# Fitting a nanobody to ribosomal protein bS20

A helical lysine, within reach of two nanobody loops and near several arginines, marked the site studied here. The target was small ribosomal subunit protein bS20 from a Gammaproteobacteria bacterium. All structures and binding outcomes below were computed, not measured.

Target sequence: MSSLSRPMANIQSAKKRSRQANSRNALKSSQRASIRTMIKSVEEAINQKDSSKAKDLFASAQKALDKLANKKVLPKNKVARQKSRLSNSIKKLG

Starting nanobody: QVQLQESGGGLVQAGGSLKLSCTASGLFSRFDDIGWFRQIARKKREFVASIDSGDGRTNYLDSVKGRFIISRDDAKNTLYLQMNSLKPEDTAVYYCAARRTIGYIDEEEDVDYWGQGTQVTVSS

This is the structural model for those sequences.
Amino acid sequence: MSSLSRPMANIQSAKKRSRQANSRNALKSSQRASIRTMIKSVEEAINQKDSSKAKDLFASAQKALDKLANKKVLPKNKVARQKSRLSNSIKKLG
Amino acid sequence: QVQLQESGGGLVQAGGSLKLSCTASGLFSRFDDIGWFRQIARKKREFVASIDSGDGRTNYLDSVKGRFIISRDDAKNTLYLQMNSLKPEDTAVYYCAARRTIGYIDEEEDVDYWGQGTQVTVSS
């Protein structure tokens, strides 16, 4: 009687809030594609050593990243890390 | 020109352990998320485990939680997958996977760079 009252329901509830249903899956398909494209455009401008273009594209990407962090689509620490990486790479172009 | 190379696969009895390694031609810090996928016969590659390149947060496929441990050694620029309590259903080709841009490697489509794969065979 005592053996199996509710272990399966508790386990299933916790397991069904897996990474696929939690914050890692919050990035919507179109938002994910848009941010990825923006970041790749900044990186390409950096690779071409086009500082002016990289700065302009980074400004747009930064705003989009901040919006996604505010909506909790992406963790704030991932957004901050991405912004720091791009900012530093642009600074190295001079 | 990122190149990922896996090693450590092989044949092991059920209940046994293996440790996979993955090295990269460039620093793992260039990626936002890195991890492991596996391909079980004729199916698309499925996510196994990942580790955030910055803060080290990990994520696991539910069926491997508690048995597999992902880790990395930044000094050696090496990603690891410790696989314990192996089952025949874990038999697969295991691939190192990396994503350059912000995000997660939850599905094949999220991955920017793949290794060539290493076979793991778990006999019953």

Numbering runs sequentially along each chain rather than following an antibody scheme. Mutated residues belong to the nanobody, and their contact partners to the target. Each variant was built on the running best, initially the starting nanobody.

## D52Y + T101W

Asp52 in CDR2 formed salt bridges with target Lys78 and Arg81, while Thr101 in CDR3 rested against Arg36 and Ile39. D52Y + T101W appeared detrimental to predicted binding, and no reliable complex emerged. Lost charge or added bulk could have been responsible.

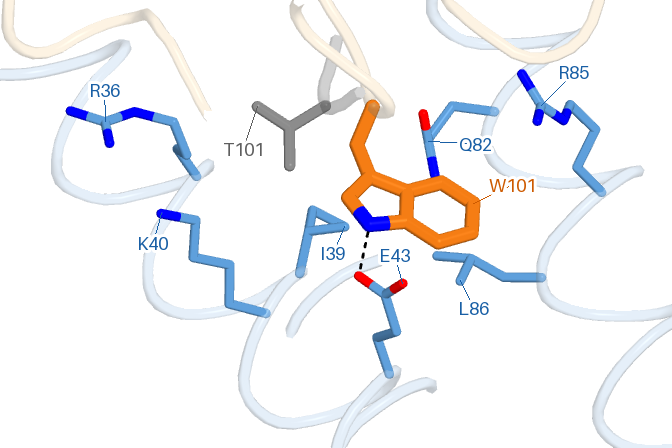
T101W near target Arg36 and Ile39, with the old side chain gray, the new one orange and target residues blue. Dashes in these pictures mark polar contacts in a single prediction; the description keeps to bonds found in a majority of the models.

## D32E

Asp32 in CDR1 paired with target Lys78 and Arg81 and also hydrogen-bonded to Lys78 through its backbone. Introducing D32E gave looser predicted binding and an uncertain pose. The charge was unchanged, so the extra methylene may have fitted poorly in this background.

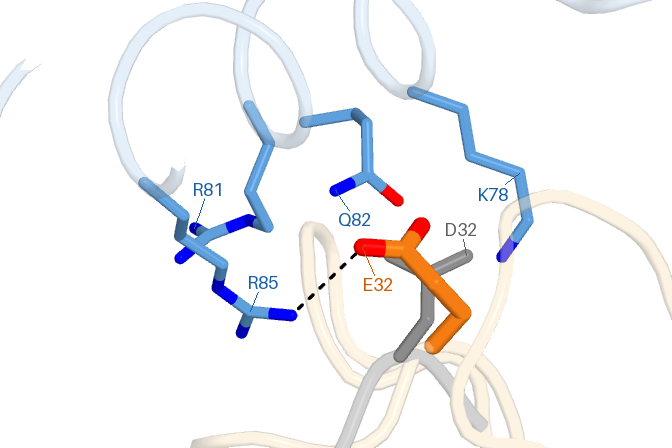
D32E beside target Lys78, Arg81 and Arg85.

## D32P + D52V + S53G + D55E

Asp32 and Asp52 both engaged target Lys78 and Arg81. In CDR2, Ser53 grazed Arg85 and Asp55 hydrogen-bonded to Asn77. This variant's predicted affinity was lower than that of the running best, with no dependable pose. Removing two carboxylates from a basic patch was a plausible cause.

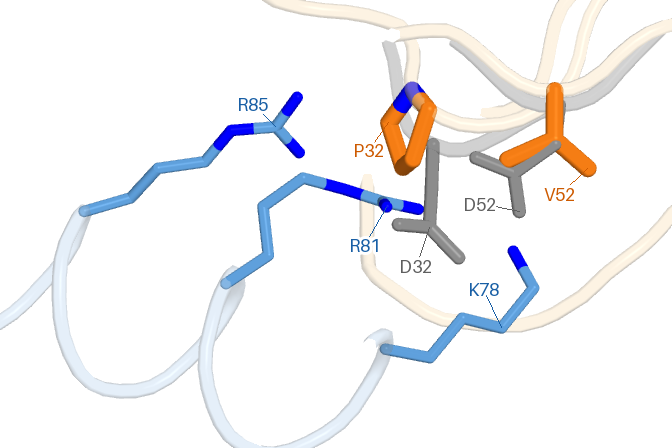
D32P and D52V overlaid on the earlier pose, near target Lys78, Arg81 and Arg85.

## D32E + I102V + D106E

Alongside Asp32, this variant altered CDR3. Ile102 nestled among target Ile39, Leu65, Leu74, Lys78, Val79 and Gln82, while Asp106 only brushed Arg19 and Arg24. Binding was assessed as stronger in the prediction, and the variant became the running best.

In a shifted pose, Glu32 added a salt bridge to Arg85, and Glu106 gained one to Arg32 plus a hydrogen bond to Ser29. Val102 retained Leu74, Lys78 and Gln82. The longer acids' reach may have outweighed reduced packing and the lost links from Asp52 to Arg81 and Gly103 to Lys78. Since D32E alone had scored worse, its effect apparently depended on its companions.

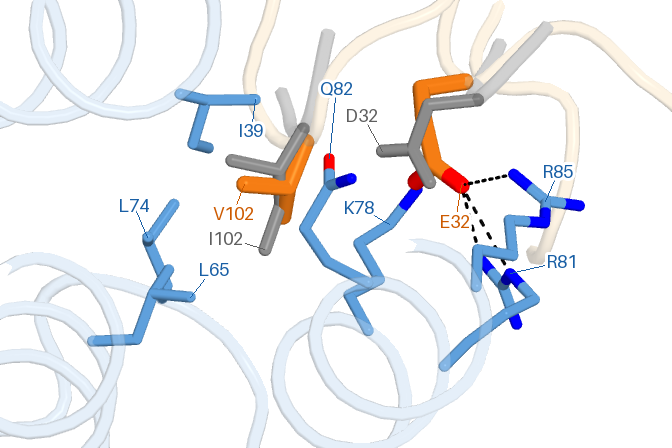
I102V and D32E among target Leu74, Lys78, Gln82 and Arg85.

## R30E + T101S

Arg30 in CDR1 skimmed target Arg85, while Thr101 now hydrogen-bonded to Arg36 and leaned on Ile39. Once R30E + T101S was made, the binder was expected to grip far more loosely, and it had no convincing pose. Serine lacks threonine's methyl group, which may have cost packing, but neither mutation was isolated.

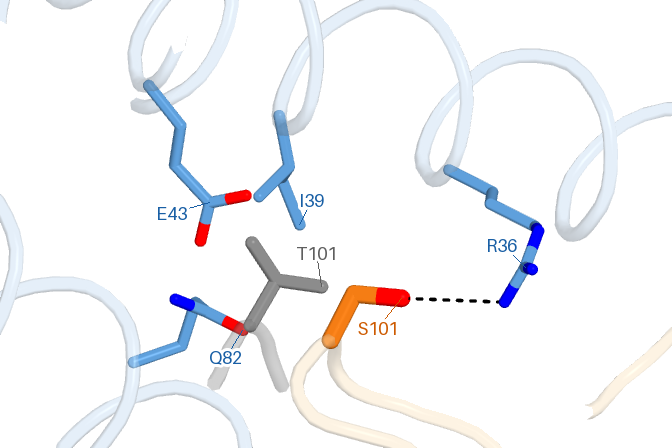
T101S near target Arg36 and Ile39.

## T101L

Here only Thr101 changed, from the same contacts with target Arg36 and Ile39. The T101L variant was predicted to bind far less tightly than the running best and could not be placed reliably. Leucine has no hydroxyl, and this particular background may have depended on the hydrogen bond.

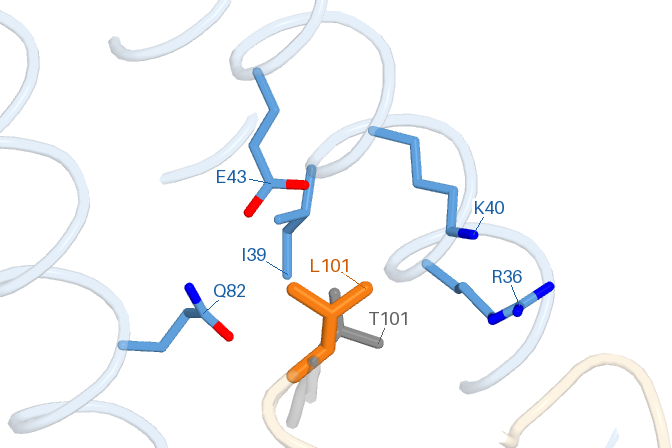
T101L near target Arg36, Ile39 and Lys40.

## Y104N + V111R + D112I

In CDR3, Tyr104 lay against target Arg32, Val111's backbone bonded to Arg36, and Asp112 paired with Arg36 and Lys40. These mutations appeared highly detrimental to predicted binding, leaving the pose unresolved. Losing a ring and an acid while adding arginine probably suited this basic helix poorly.

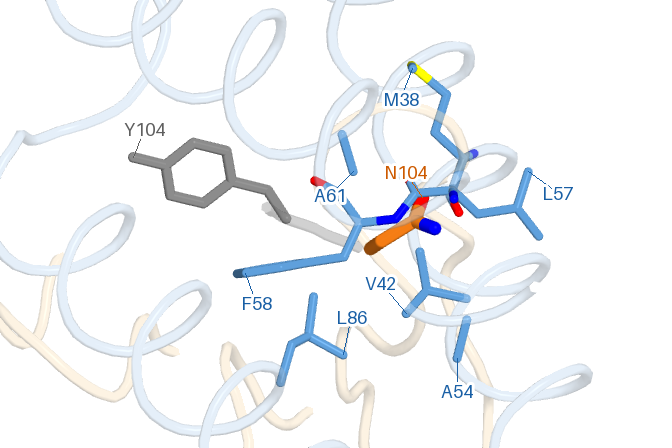
Y104N overlaid on the earlier pose, with target Met38, Val42, Leu57 and Phe58 among the residues drawn.

## D110M

Asp110 in CDR3 hydrogen-bonded to target Arg36 through its backbone. Introducing D110M gave much looser predicted binding and no trustworthy complex. Methionine could keep a backbone bond, so that contact did not explain the result; general attraction between the acid and nearby arginines may have mattered.

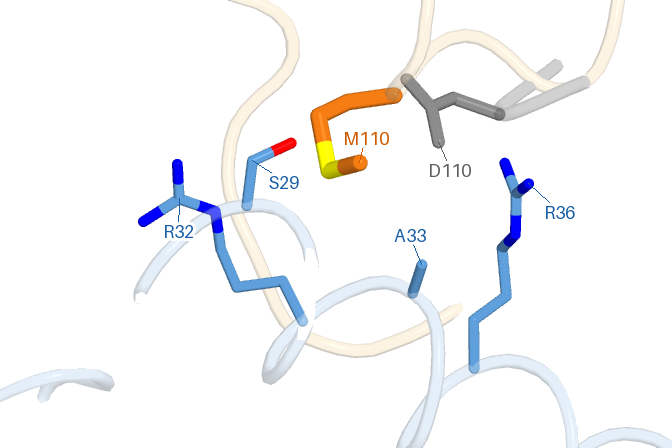
D110M near target Arg32 and Arg36.

## R99L

Arg99 in CDR3 pressed against target Arg36 despite their like charges. The R99L variant's predicted affinity was similar, and the running best stayed.

Leu99 kept the packing without the repulsion. As the pose moved, Thr101 gained contacts with Arg36, Lys40 and Gln82, but Val102 lost Gln82 and Tyr104 lost Arg32. Gains and losses seemingly cancelled.

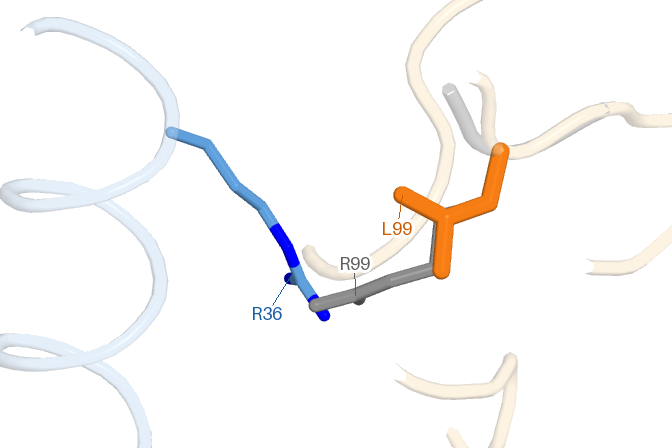
R99L beside target Arg36, with the old binder overlaid on the new pose.

## D52P + E106N + D112R

Asp52 paired with target Lys78, Glu106 with Arg32 and Ser29, and Asp112 with Arg36 and Lys40. This variant's binding was assessed as far weaker in the prediction, with no settled pose. Removing three acids and adding a positive charge likely undermined the electrostatic match.

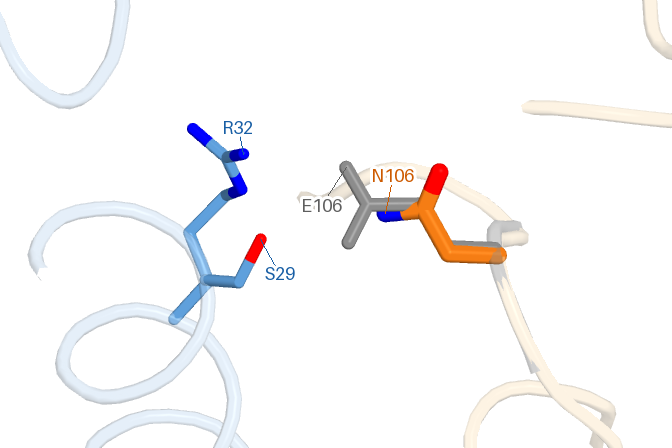
E106N overlaid on the earlier pose, near target Ser29 and Arg32.

## E109G + D110E

Glu109 and Asp110 in CDR3 each made backbone hydrogen bonds to target Arg36. With E109G + D110E in place, the binder was expected to grip more loosely than the running best.

The pose shifted, with Gly109 keeping its bond and Glu110 trading its own for a salt bridge to Arg32. That gain may not have repaid the lost acid and glycine's flexibility.

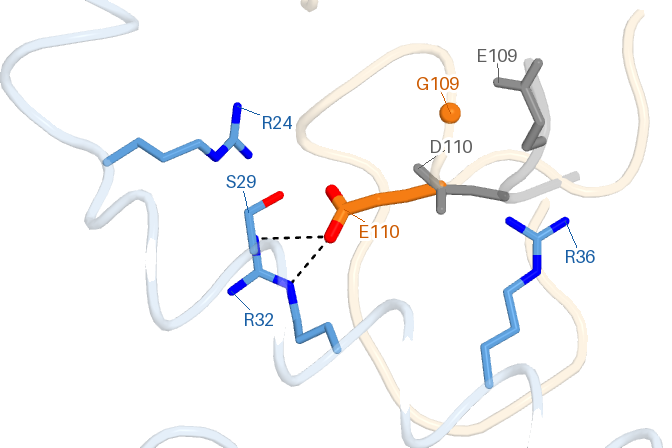
D110E and E109G near target Arg32 and Arg36.

## R30G + R57S

Arg30 only grazed target Arg85, and Arg57 in CDR2 had no lasting partner. The R30G + R57S variant was predicted to bind more tightly and became the running best.

Gly30 still just skimmed Arg85 and Ser57 remained unpaired, so direct contacts offered no explanation. Shedding positive charge may have helped, although R30E had done so too within a much poorer variant.

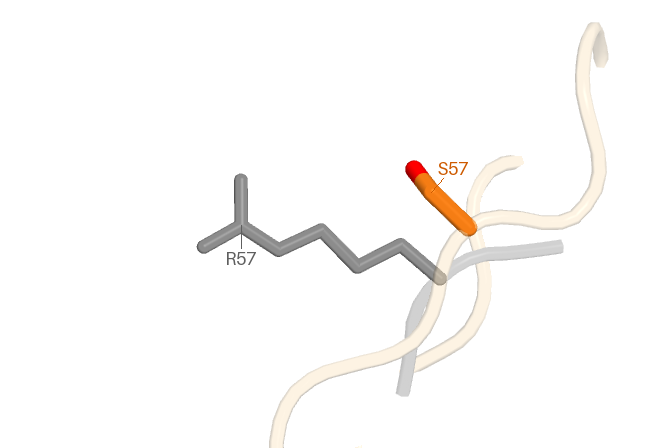
R57S, with no target residue close enough to be drawn.

## G54D

Gly54 in CDR2 had no steady contact with the target. G54D appeared beneficial to predicted binding and was carried forward.

Asp54 hydrogen-bonded to target Asn77 and formed salt bridges with Lys78 and Arg81, while the pose shifted and Arg99 stopped packing against Arg36. This single mutation suggested that the basic patch had room for another carboxylate.

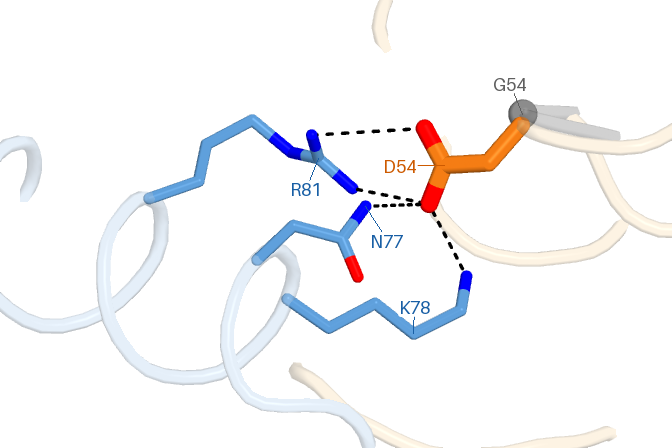
G54D near target Asn77, Lys78 and Arg81, with the old binder overlaid on the new pose.

## D33N + S50D + D54E

Asp33 in CDR1 and Ser50 in CDR2 lacked stable partners, whereas Asp54 engaged target Asn77, Lys78 and Arg81. Introducing these mutations gave much looser predicted binding and no credible pose. Net charge was unchanged, which hinted that the placement or length of the acids mattered.

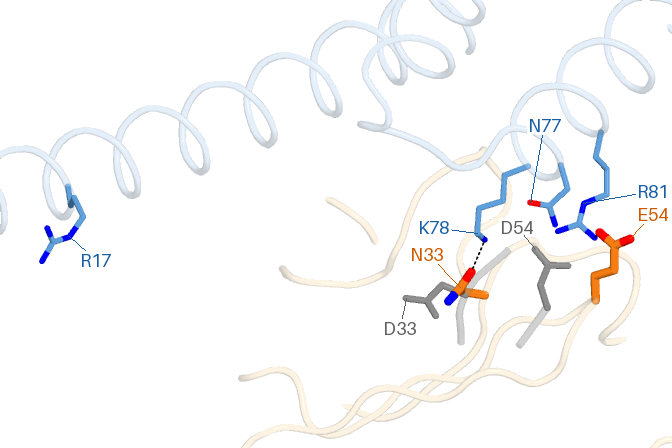
D54E and D33N with target Arg17, Asn77, Lys78 and Arg81.

## T101L in the G54D background

Thr101 still hydrogen-bonded to target Arg36 but no longer packed against Ile39. This time the T101L variant's predicted affinity was similar to that of the running best, which was retained.

Leu101 settled against Ile39 and Lys40 in a shifted pose, perhaps offsetting the lost hydrogen bond. The mutations adopted since the first T101L variant had apparently made leucine tolerable.

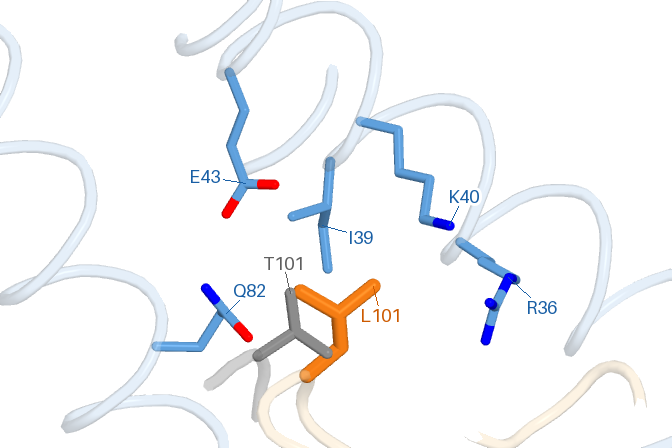
T101L near target Arg36, Ile39 and Lys40.

## R99L + R100K + T101L + E107K

In CDR3, Arg99 sat near the like charge of target Arg36, Arg100 brushed Gln82 and Arg85, Thr101 bonded to Arg36, and Glu107 had no steady partner. This variant's binding was assessed as stronger in the prediction, making it the running best.

After a pose shift, Leu99 only grazed Arg36, and Leu101 packed against Arg36, Ile39 and Lys40. Lys100 made a backbone hydrogen bond to Arg85 despite their like charges. Lys107 remained unpaired, and Asp112 lost its salt bridge to Lys40. Relieved repulsion at position 99 and broader packing at 101 may have cooperated, but neither leucine had helped alone.

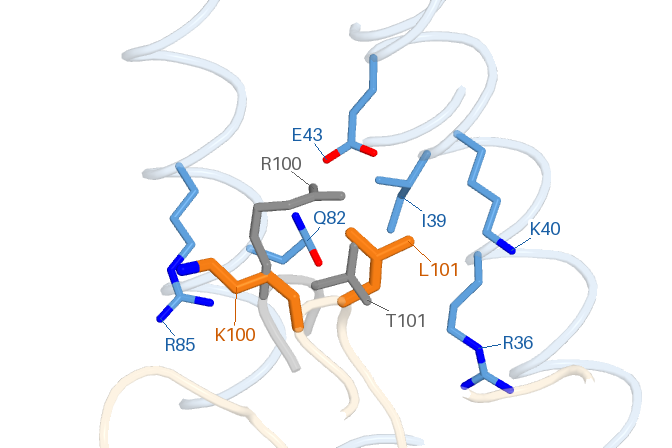
T101L and R100K near target Arg36, Ile39, Lys40 and Arg85.

## What the target wants from a binder

The best design combined R30G, D32E, G54D, R57S, R99L, R100K, T101L, I102V, D106E and E107K. It had a confidently modelled interface and was predicted to bind far better than the starting nanobody.

Final sequence: QVQLQESGGGLVQAGGSLKLSCTASGLFSGFEDIGWFRQIARKKREFVASIDSDDGSTNYLDSVKGRFIISRDDAKNTLYLQMNSLKPEDTAVYYCAALKLVGYIEKEEDVDYWGQGTQVTVSS

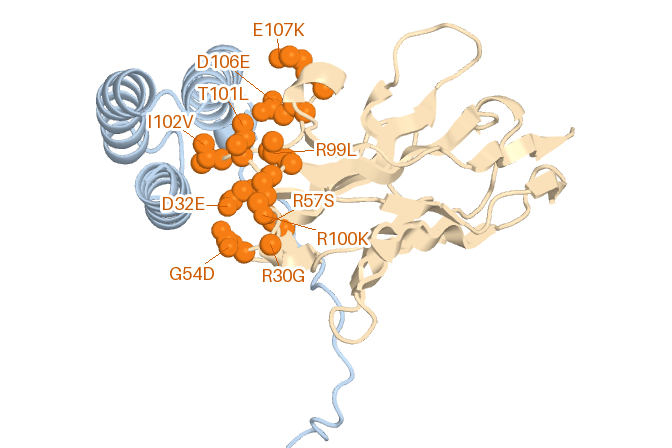
The final complex, with the target pale blue, the binder pale orange and side chains that differ from the start as orange spheres.

The predictions favored well-placed acids facing the target's basic side chains. Binder Glu32, Asp52 and Asp54 converged on target Lys78, with Glu32 and Asp54 also reaching Arg81, and Glu32 reaching Arg85. Binder Glu106 paired with Arg32, Asp110 with Arg36, and Asp33 with Arg19. Binder Ser50 and Thr58 added hydrogen bonds to the target loop bearing Arg17 and Arg19.

They also favored nonpolar CDR3 side chains: Val102 against target Leu74, Lys78 and Gln82, Tyr104 against Arg32, Pro75 and Lys78, and, in a suitable background, Leu101 against Arg36, Ile39 and Lys40.

The predictions argued against removing the acid at binder position 110 and, from combined mutations only, those at 52, 106 and 112. They also cautioned against judging a mutation in one background, since D32E and T101L each lowered predicted binding alone yet belonged to the best design.